The starting design is a 63-residue minibinder that lays two helices across its target, the transcriptional regulator MraZ from Bacteroidota. All structures and binding changes described here are computed predictions, not experimental observations.

Target sequence: MFLGEYRAKLDSKGRVCFPAPLRRQDDSEVRGSYVLKRGAFGKHLVIYTSEEFYRQVELVKAQVNRYSKEGDAFIREFYKNTEEQVLDPSDRLLLSKRNLEFLGGGSEVVFLGRGDSLEIWSAAEYDRAQMDPEAYAALTEKMLGDAKGMEG

Starting binder sequence: MSEEEREEAIEELRRINELMVMVEILAEGAPADGDPEEYAILAKLYFRLRRRFMEIAREVRES

The two are predicted to dock like this:
Amino acid sequence: MFLGEYRAKLDSKGRVCFPAPLRRQDDSEVRGSYVLKRGAFGKHLVIYTSEEFYRQVELVKAQVNRYSKEGDAFIREFYKNTEEQVLDPSDRLLLSKRNLEFLGGGSEVVFLGRGDSLEIWSAAEYDRAQMDPEAYAALTEKMLGDAKGMEG
Amino acid sequence: MSEEEREEAIEELRRINELMVMVEILAEGAPADGDPEEYAILAKLYFRLRRRFMEIAREVRES
């Protein structure tokens, strides 16, 4: 179970050392192999172990009729913008340019354990959310809701 | 906290994490032209669950 919050610095190539405390909490069979996905509600990434990612896939399949057009499209969207990453020999995680842009910039990130998975935030976004969680939730709702409504 | 209380807290952390994942799945399945108010409700639930998760996790780590 991943618990705790840890700050880490990005290097110039978009790599960040995976926090050792969280590394020790990874009890999956294939340690150091992760799937990165964009968060649904904010400018953060979700990091799954490979085992947890496939468990999530099975949960999604159970919630949709994947033999319908709507269910099939949902499954395809769920896989969209995922990235598989293996930690390098120095235990560094590579964040792609697209995911770095999604996080919103800066050279410092926060890893947050959330049980069976992790979140990565830019430090600035994380600190903003921690300072006033109610205000951040309302702002995120407005920003993400407006974006979806503008597309409609 | 007692070992019994700690085990209950860990199980609650697992339940909250499962709820957060379910809320994320629901938000990802929403159509692009869907109701923005429905998305907003899911976001509020997500951040309330996340806040509760962090509170319990802090208690577990401090015990």
């Amino acid at each position: 179970m991943f618990l705790g919050e840890y700050r880490a610095k990005l290097d110039s190539k978009g790599r960040v050392c995976f926090p050792a405390p969280l590394r020790r909490q990874d009890d999956s069979e294939v340690r150091g192999s992760y799937v990165l996905k964009r968060g649904a509600f904010g400018k953060h990434l979700v990091i799954y172990t490979s085992e947890e990612f496939y468990r999530q896939v099975e949960l999604v399949k159970a919630q949709v009729n994947r033999y319908s057009k709507e269910g099939d499209a949902f499954i395809r969207e769920f896989y969209k913008n995922t990235e598989e990453q293996v930690l390098d020999p120095s235990d560094r995680l590579l964040l792609s340019k697209r995911n770095l842009e999604f996080l919103g910039g800066g050279s410092e990130v926060v890893f947050l354990g959330r049980g069976d998975s992790l979140e990565i935030w830019s430090a600035a976004e994380y600190d903003r959310a921690q300072m006033d969680p109610e205000a951040y939730a309302a702002l995120t709702e407005k920003m993400l809701g407006d974006a979806k409504g503008m597309e409609g | 906290m007692s070992e019994e209380e700690r085990e209950e807290a860990i199980e609650e952390l697992r339940r909250i994490n499962e709820l957060m994942v379910m809320v994320e799945i629901l938000a990802e399945g929403a159509p692009a032209d869907g109701d923005p108010e429905e998305y907003a409700i899911l976001a509020k639930l997500y951040f309330r669950l996340r806040r509760r998760f962090m509170e319990i996790a802090r208690e577990v780590r401090e015990s």

The binder's first helix runs from target M1 and L3 toward target V60 and F74, forming salt bridges from E24 to target R114 and from E28 to target K37. The second helix covers target L112 and W121 and reaches the target helix bearing Y136 and A137. Both helices contribute side chains around target F41, a loop residue.

The first variant, G29A/A40Q, is predicted to bind better and becomes the running best. At the end of the first helix, A29 rests against target F74, which the glycine only grazed. In the second helix, Q40 trades the alanine's contact with target E141 for packing on target A138 and a hydrogen bond to the backbone of target A137. Binder Y39 also picks up target T140. Either replacement could be responsible.

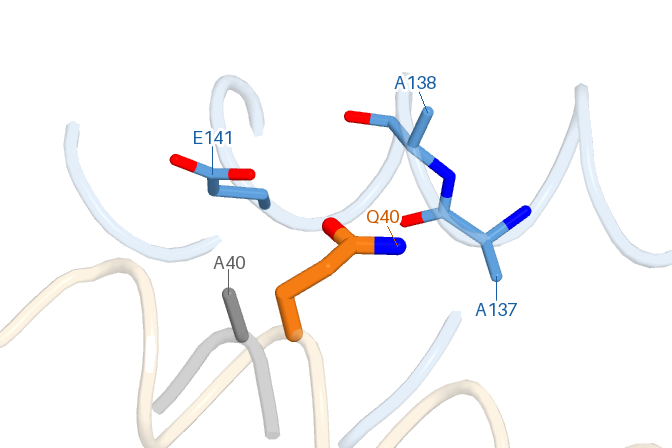
A40Q beside target A137, A138 and E141, with the old side chain in gray, the new one in orange and the target's residues in blue. Each close-up shows one of several predicted models, with close polar atoms joined by dashes; the description keeps to bonds found in a majority of the models.

With I10M/K44R, predicted affinity increases, and both replacements join the running best. In the first helix, M10 lies against target M1 as the isoleucine did, perhaps fitting more easily because it is flexible and unbranched. In the second, R44 only brushes target E134 and A137. The contacts change too little to explain the gain.

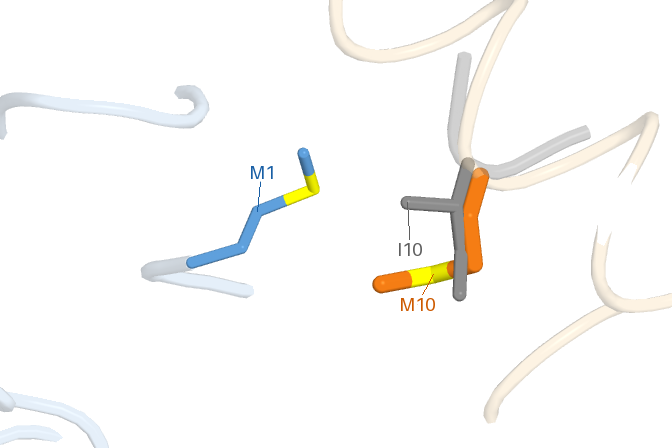
I10M next to target M1.

I25V/D33L lowers computed binding and is dropped. Binder V25 still meets target V60, but is one carbon shorter and may fill that hydrophobic spot less well. Loop position 33 has no lasting contact with the target as either residue, so any effect there is probably indirect.

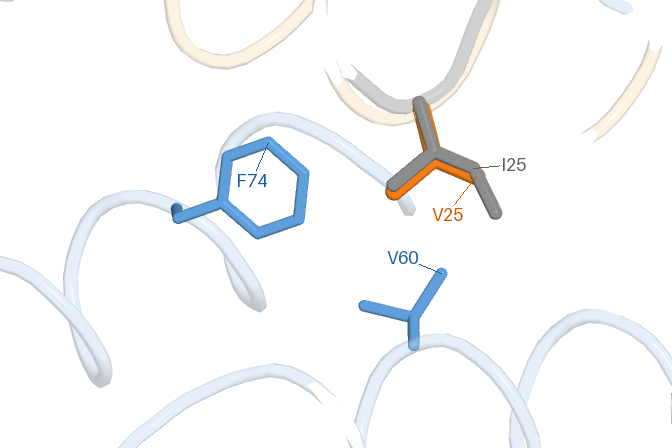
I25V with target V60 and F74.

The modelled interface deteriorates with Y39F/F53L, which is also set aside. Lacking the hydroxyl, binder F39 keeps its packing on target F41 but loses the hydrogen bond to the backbone of target A40. Farther along the second helix, L53 touches target R114 but misses L3 and G115, which the phenylalanine covered. Both losses are plausible causes.

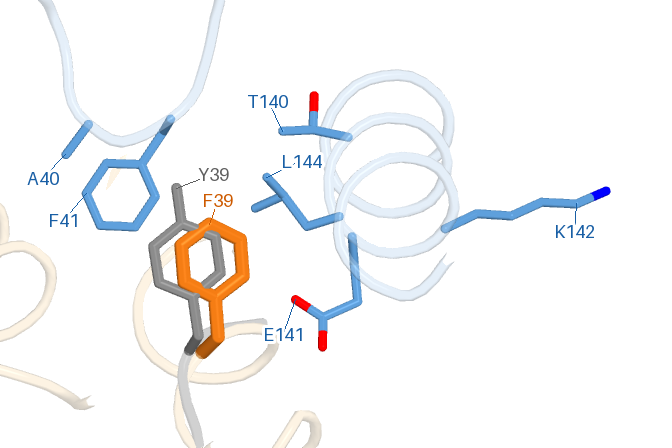
Y39F among target A40, F41, T140 and E141.

N17S/E24A leaves predicted affinity about where it was, so the running best stands. In the first helix, S17 gives up the asparagine's hydrogen bond to target D116 and makes one to the backbone of target R114. Binder A24 loses the salt bridge to R114 and most of its contact with target F41. That salt bridge appears dispensable, at least alongside the serine.

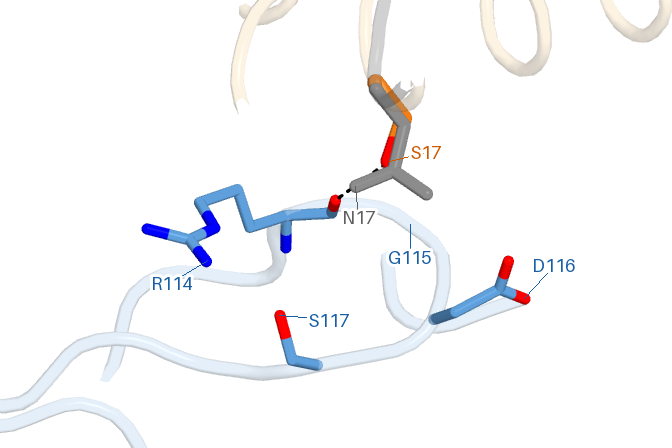
N17S beside target R114, G115 and D116.

Reverting with R44K makes little difference to computed binding, and the arginine stays. Both positive side chains only skim the target near A137. This suggests that the earlier gain from I10M/K44R owes more to the methionine.

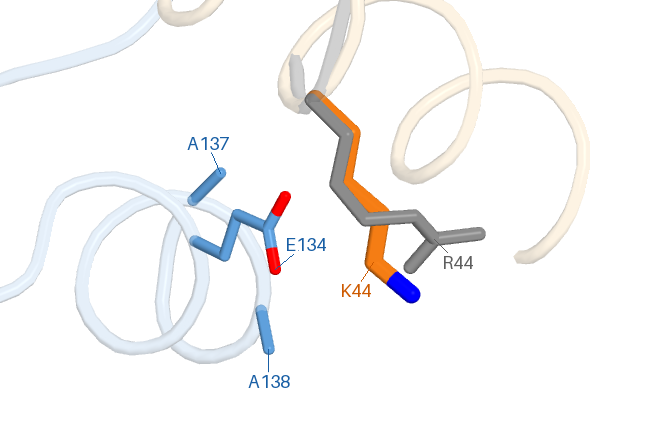
R44K near target E134, A137 and A138.

A43R/R44F is predicted to bind worse and is discarded. Binder A43 sits in the second helix against target F41 and A137. The arginine adds a hydrogen bond to the F41 backbone, and binder F44 finds target Y136 and L139. However, binder F47 loses target Y136 and A137, and binder Y39 loses target E141. The larger side chains may be displacing that target helix.

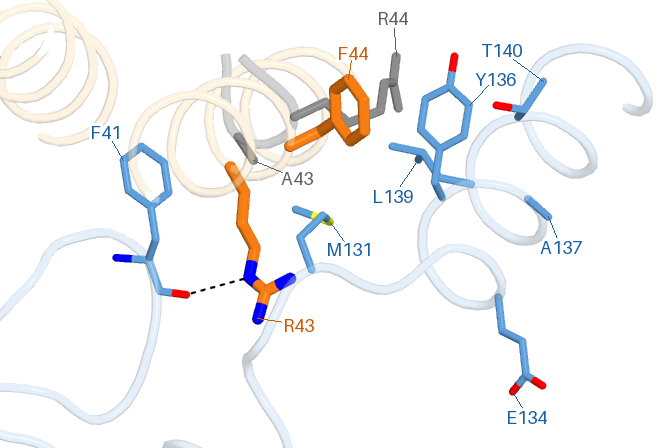
A43R/R44F with target F41, Y136, A137 and L139.

For Q40W/A43M, predicted affinity decreases, and neither replacement is kept. Binder W40 contacts target L144 instead of A138, while M43 spreads over target F41, Y136, A137 and T140. Binder Y39 again loses target E141. Added hydrophobic bulk on this face does not seem to improve the fit.

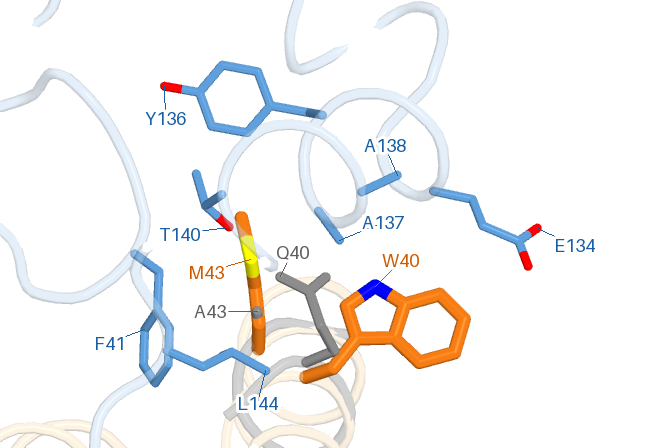
Q40W/A43M with target F41, Y136, A137, A138, T140 and L144.

A43R on its own sends computed binding down, leaving the running best unchanged. The arginine forms a salt bridge with target E141 and a hydrogen bond to the backbone of target A137, yet binder Y39 and F47 lose their contacts with those same residues. The new polar interactions apparently cost more in neighboring packing than they return.

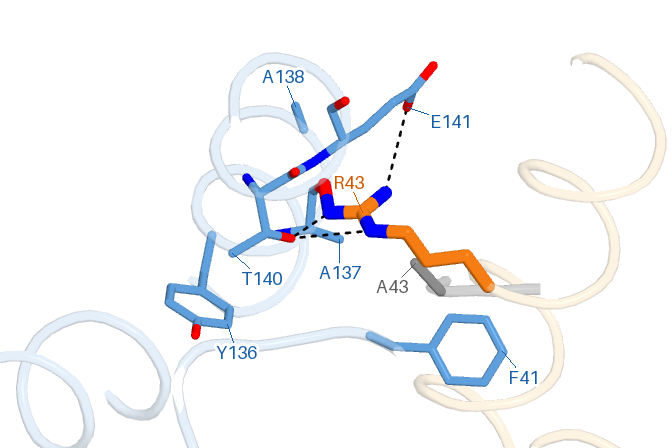
A43R among target F41, A137 and E141.

With N17S/A43M the modelled interface deteriorates, and the pair is dropped. Binder S17 again bonds to the backbone of target R114 in place of D116, and M43 extends to target T140 and E141. Since the serine was tolerated in another pairing, the long side chain at position 43 is the likelier cause.

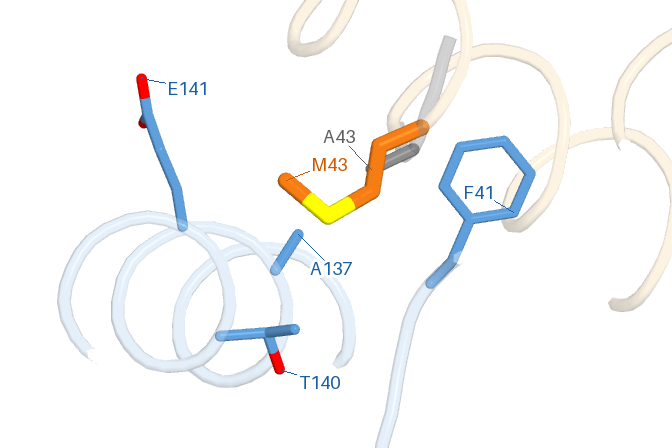
A43M with target F41, A137, T140 and E141.

E28D/A30M is predicted to bind about as well as the running best and is not adopted. The shorter D28 preserves the salt bridge with target K37 but no longer packs against target F74, hinting that charge matters more here than length. Binder M30, in the loop, makes no stable contact with the target.

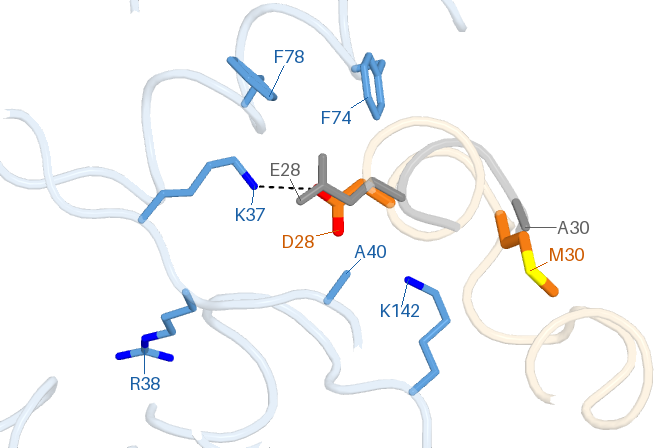
E28D/A30M near target K37, A40 and F74.

Computed binding holds roughly steady with A29T/A43D, which is likewise not carried forward. Binder T29 keeps target F74 and adds V64. Binder D43 stays on target F41, although both it and binder F47 lose target A137. A short side chain may be easier to accommodate at position 43 than a long one, though the threonine could be masking a cost.

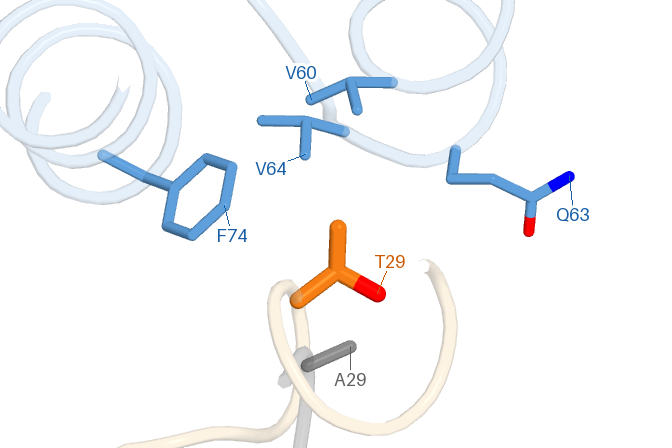
A29T with target V60, Q63, V64 and F74.

R50E increases predicted affinity and becomes the new running best. The arginine, midway along the second helix, packed on target L112 and W121, formed a salt bridge with target E119 and hydrogen-bonded to target Q130. The glutamate keeps only the L112 contact and sits close to the like charge of E119, while binder E28 gains packing on target A40. These contacts do not account for the improvement. One possibility is that arginine was too bulky for the site.

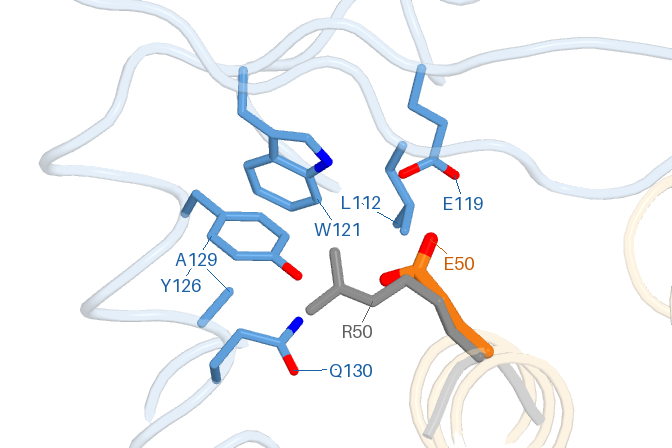
R50E beside target L112, E119, W121 and Q130.

Placed on this new background, A43R is predicted to bind worse and is rejected. The arginine hydrogen-bonds to the backbone of target F41, but binder Y39 once more loses target E141, consistent with crowding at this position.

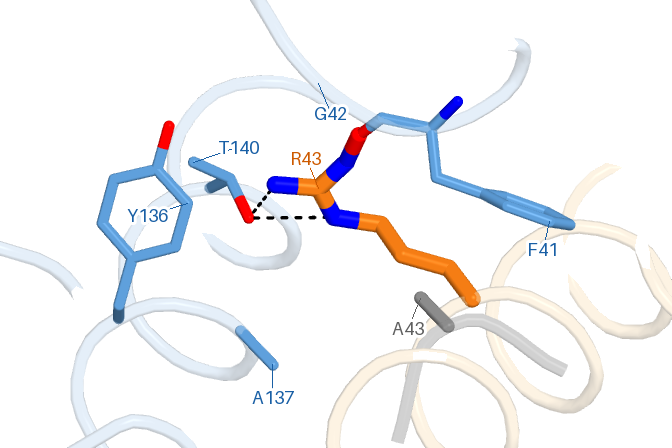
A43R near target F41, G42, Y136 and A137.

M20Q/P31A causes a large decrease in predicted affinity and is discarded. The model can no longer place the binder with confidence, so the new contacts are unknown. Binder M20, in the first helix, lay against target R114, and a polar glutamine may substitute poorly. Binder P31 had no persistent target contact but may stiffen the loop between the helices. The two effects cannot be separated.

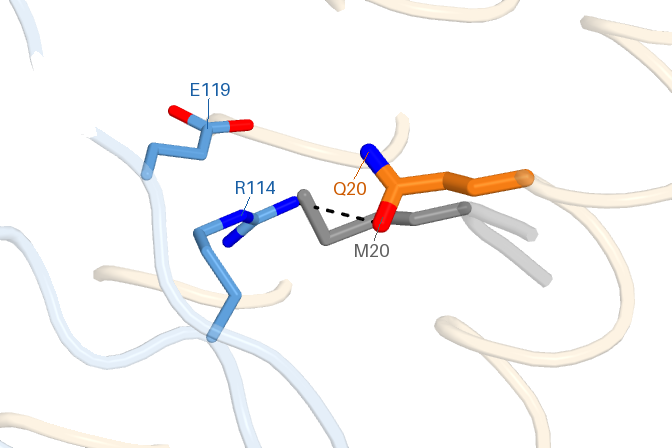
M20Q with target R114 and E119.

E50L/M54I leaves computed binding essentially level, and the running best is retained. Binder L50 keeps target L112 and removes the like-charge pairing with target E119. One turn along, I54 also keeps L112 but exchanges target E5 and Q130 for Y126, and binder A29 loses target F74. Negative charge at position 50 therefore may not be essential.

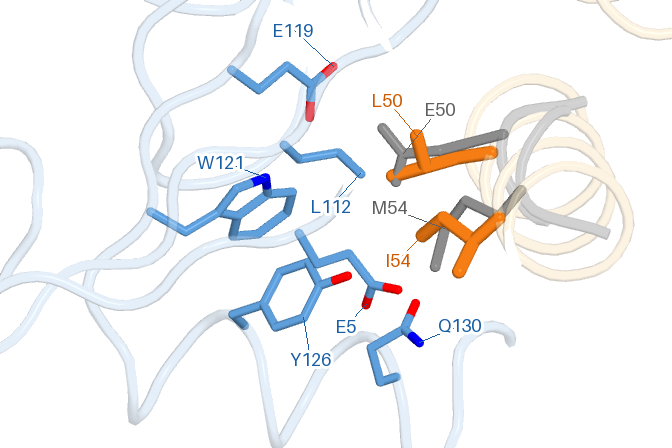
E50L/M54I with target E5, L112, E119, Y126 and Q130.

The overall best design carries I10M/G29A/A40Q/K44R/R50E. It is predicted to bind far better than the start, with a confidently modelled interface in which binder R44 and R48 also form salt bridges with target E134.

Final binder sequence: MSEEEREEAMEELRRINELMVMVEILAEAAPADGDPEEYQILARLYFRLERRFMEIAREVRES

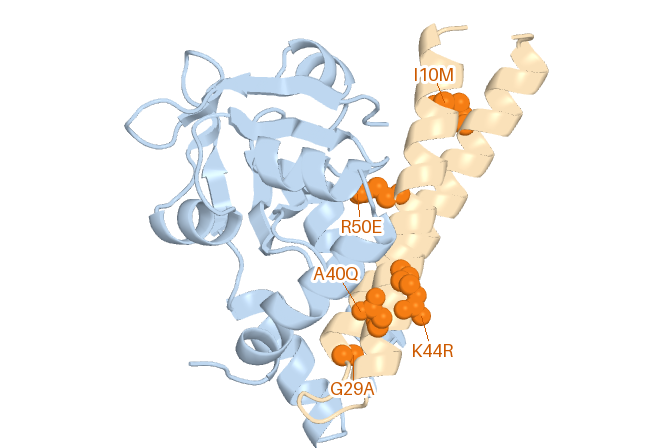
The whole final complex, with the target in pale blue, the binder in pale orange and the side chains that differ from the start as orange spheres.

For this target, the predictions favor a hydrophobic enclosure around target F41, built from binder V23, A27, Y39, L42, A43, Y46 and F47, with the tyrosine hydroxyls bonding to the target's A40 backbone and to R114 and E119. Position 43 is best kept small, avoiding arginine and methionine even when they add contacts. Binder F53 covers target L3, R114 and G115, and I25 meets target V60. Variants that shrink these fare worse in the model, although each carries a second replacement.

Around that core, the predictions favor methionine at binder position 10 against target M1, a small side chain at 29 against target F74, and glutamine at 40, with an acidic residue at 28 facing target K37. Position 44 accepts lysine or arginine. At 50, beside target L112, glutamate is preferred to arginine, and leucine appears tolerated alongside I54. Binder M20 and P31 are best retained, since replacing them together produces the largest predicted loss.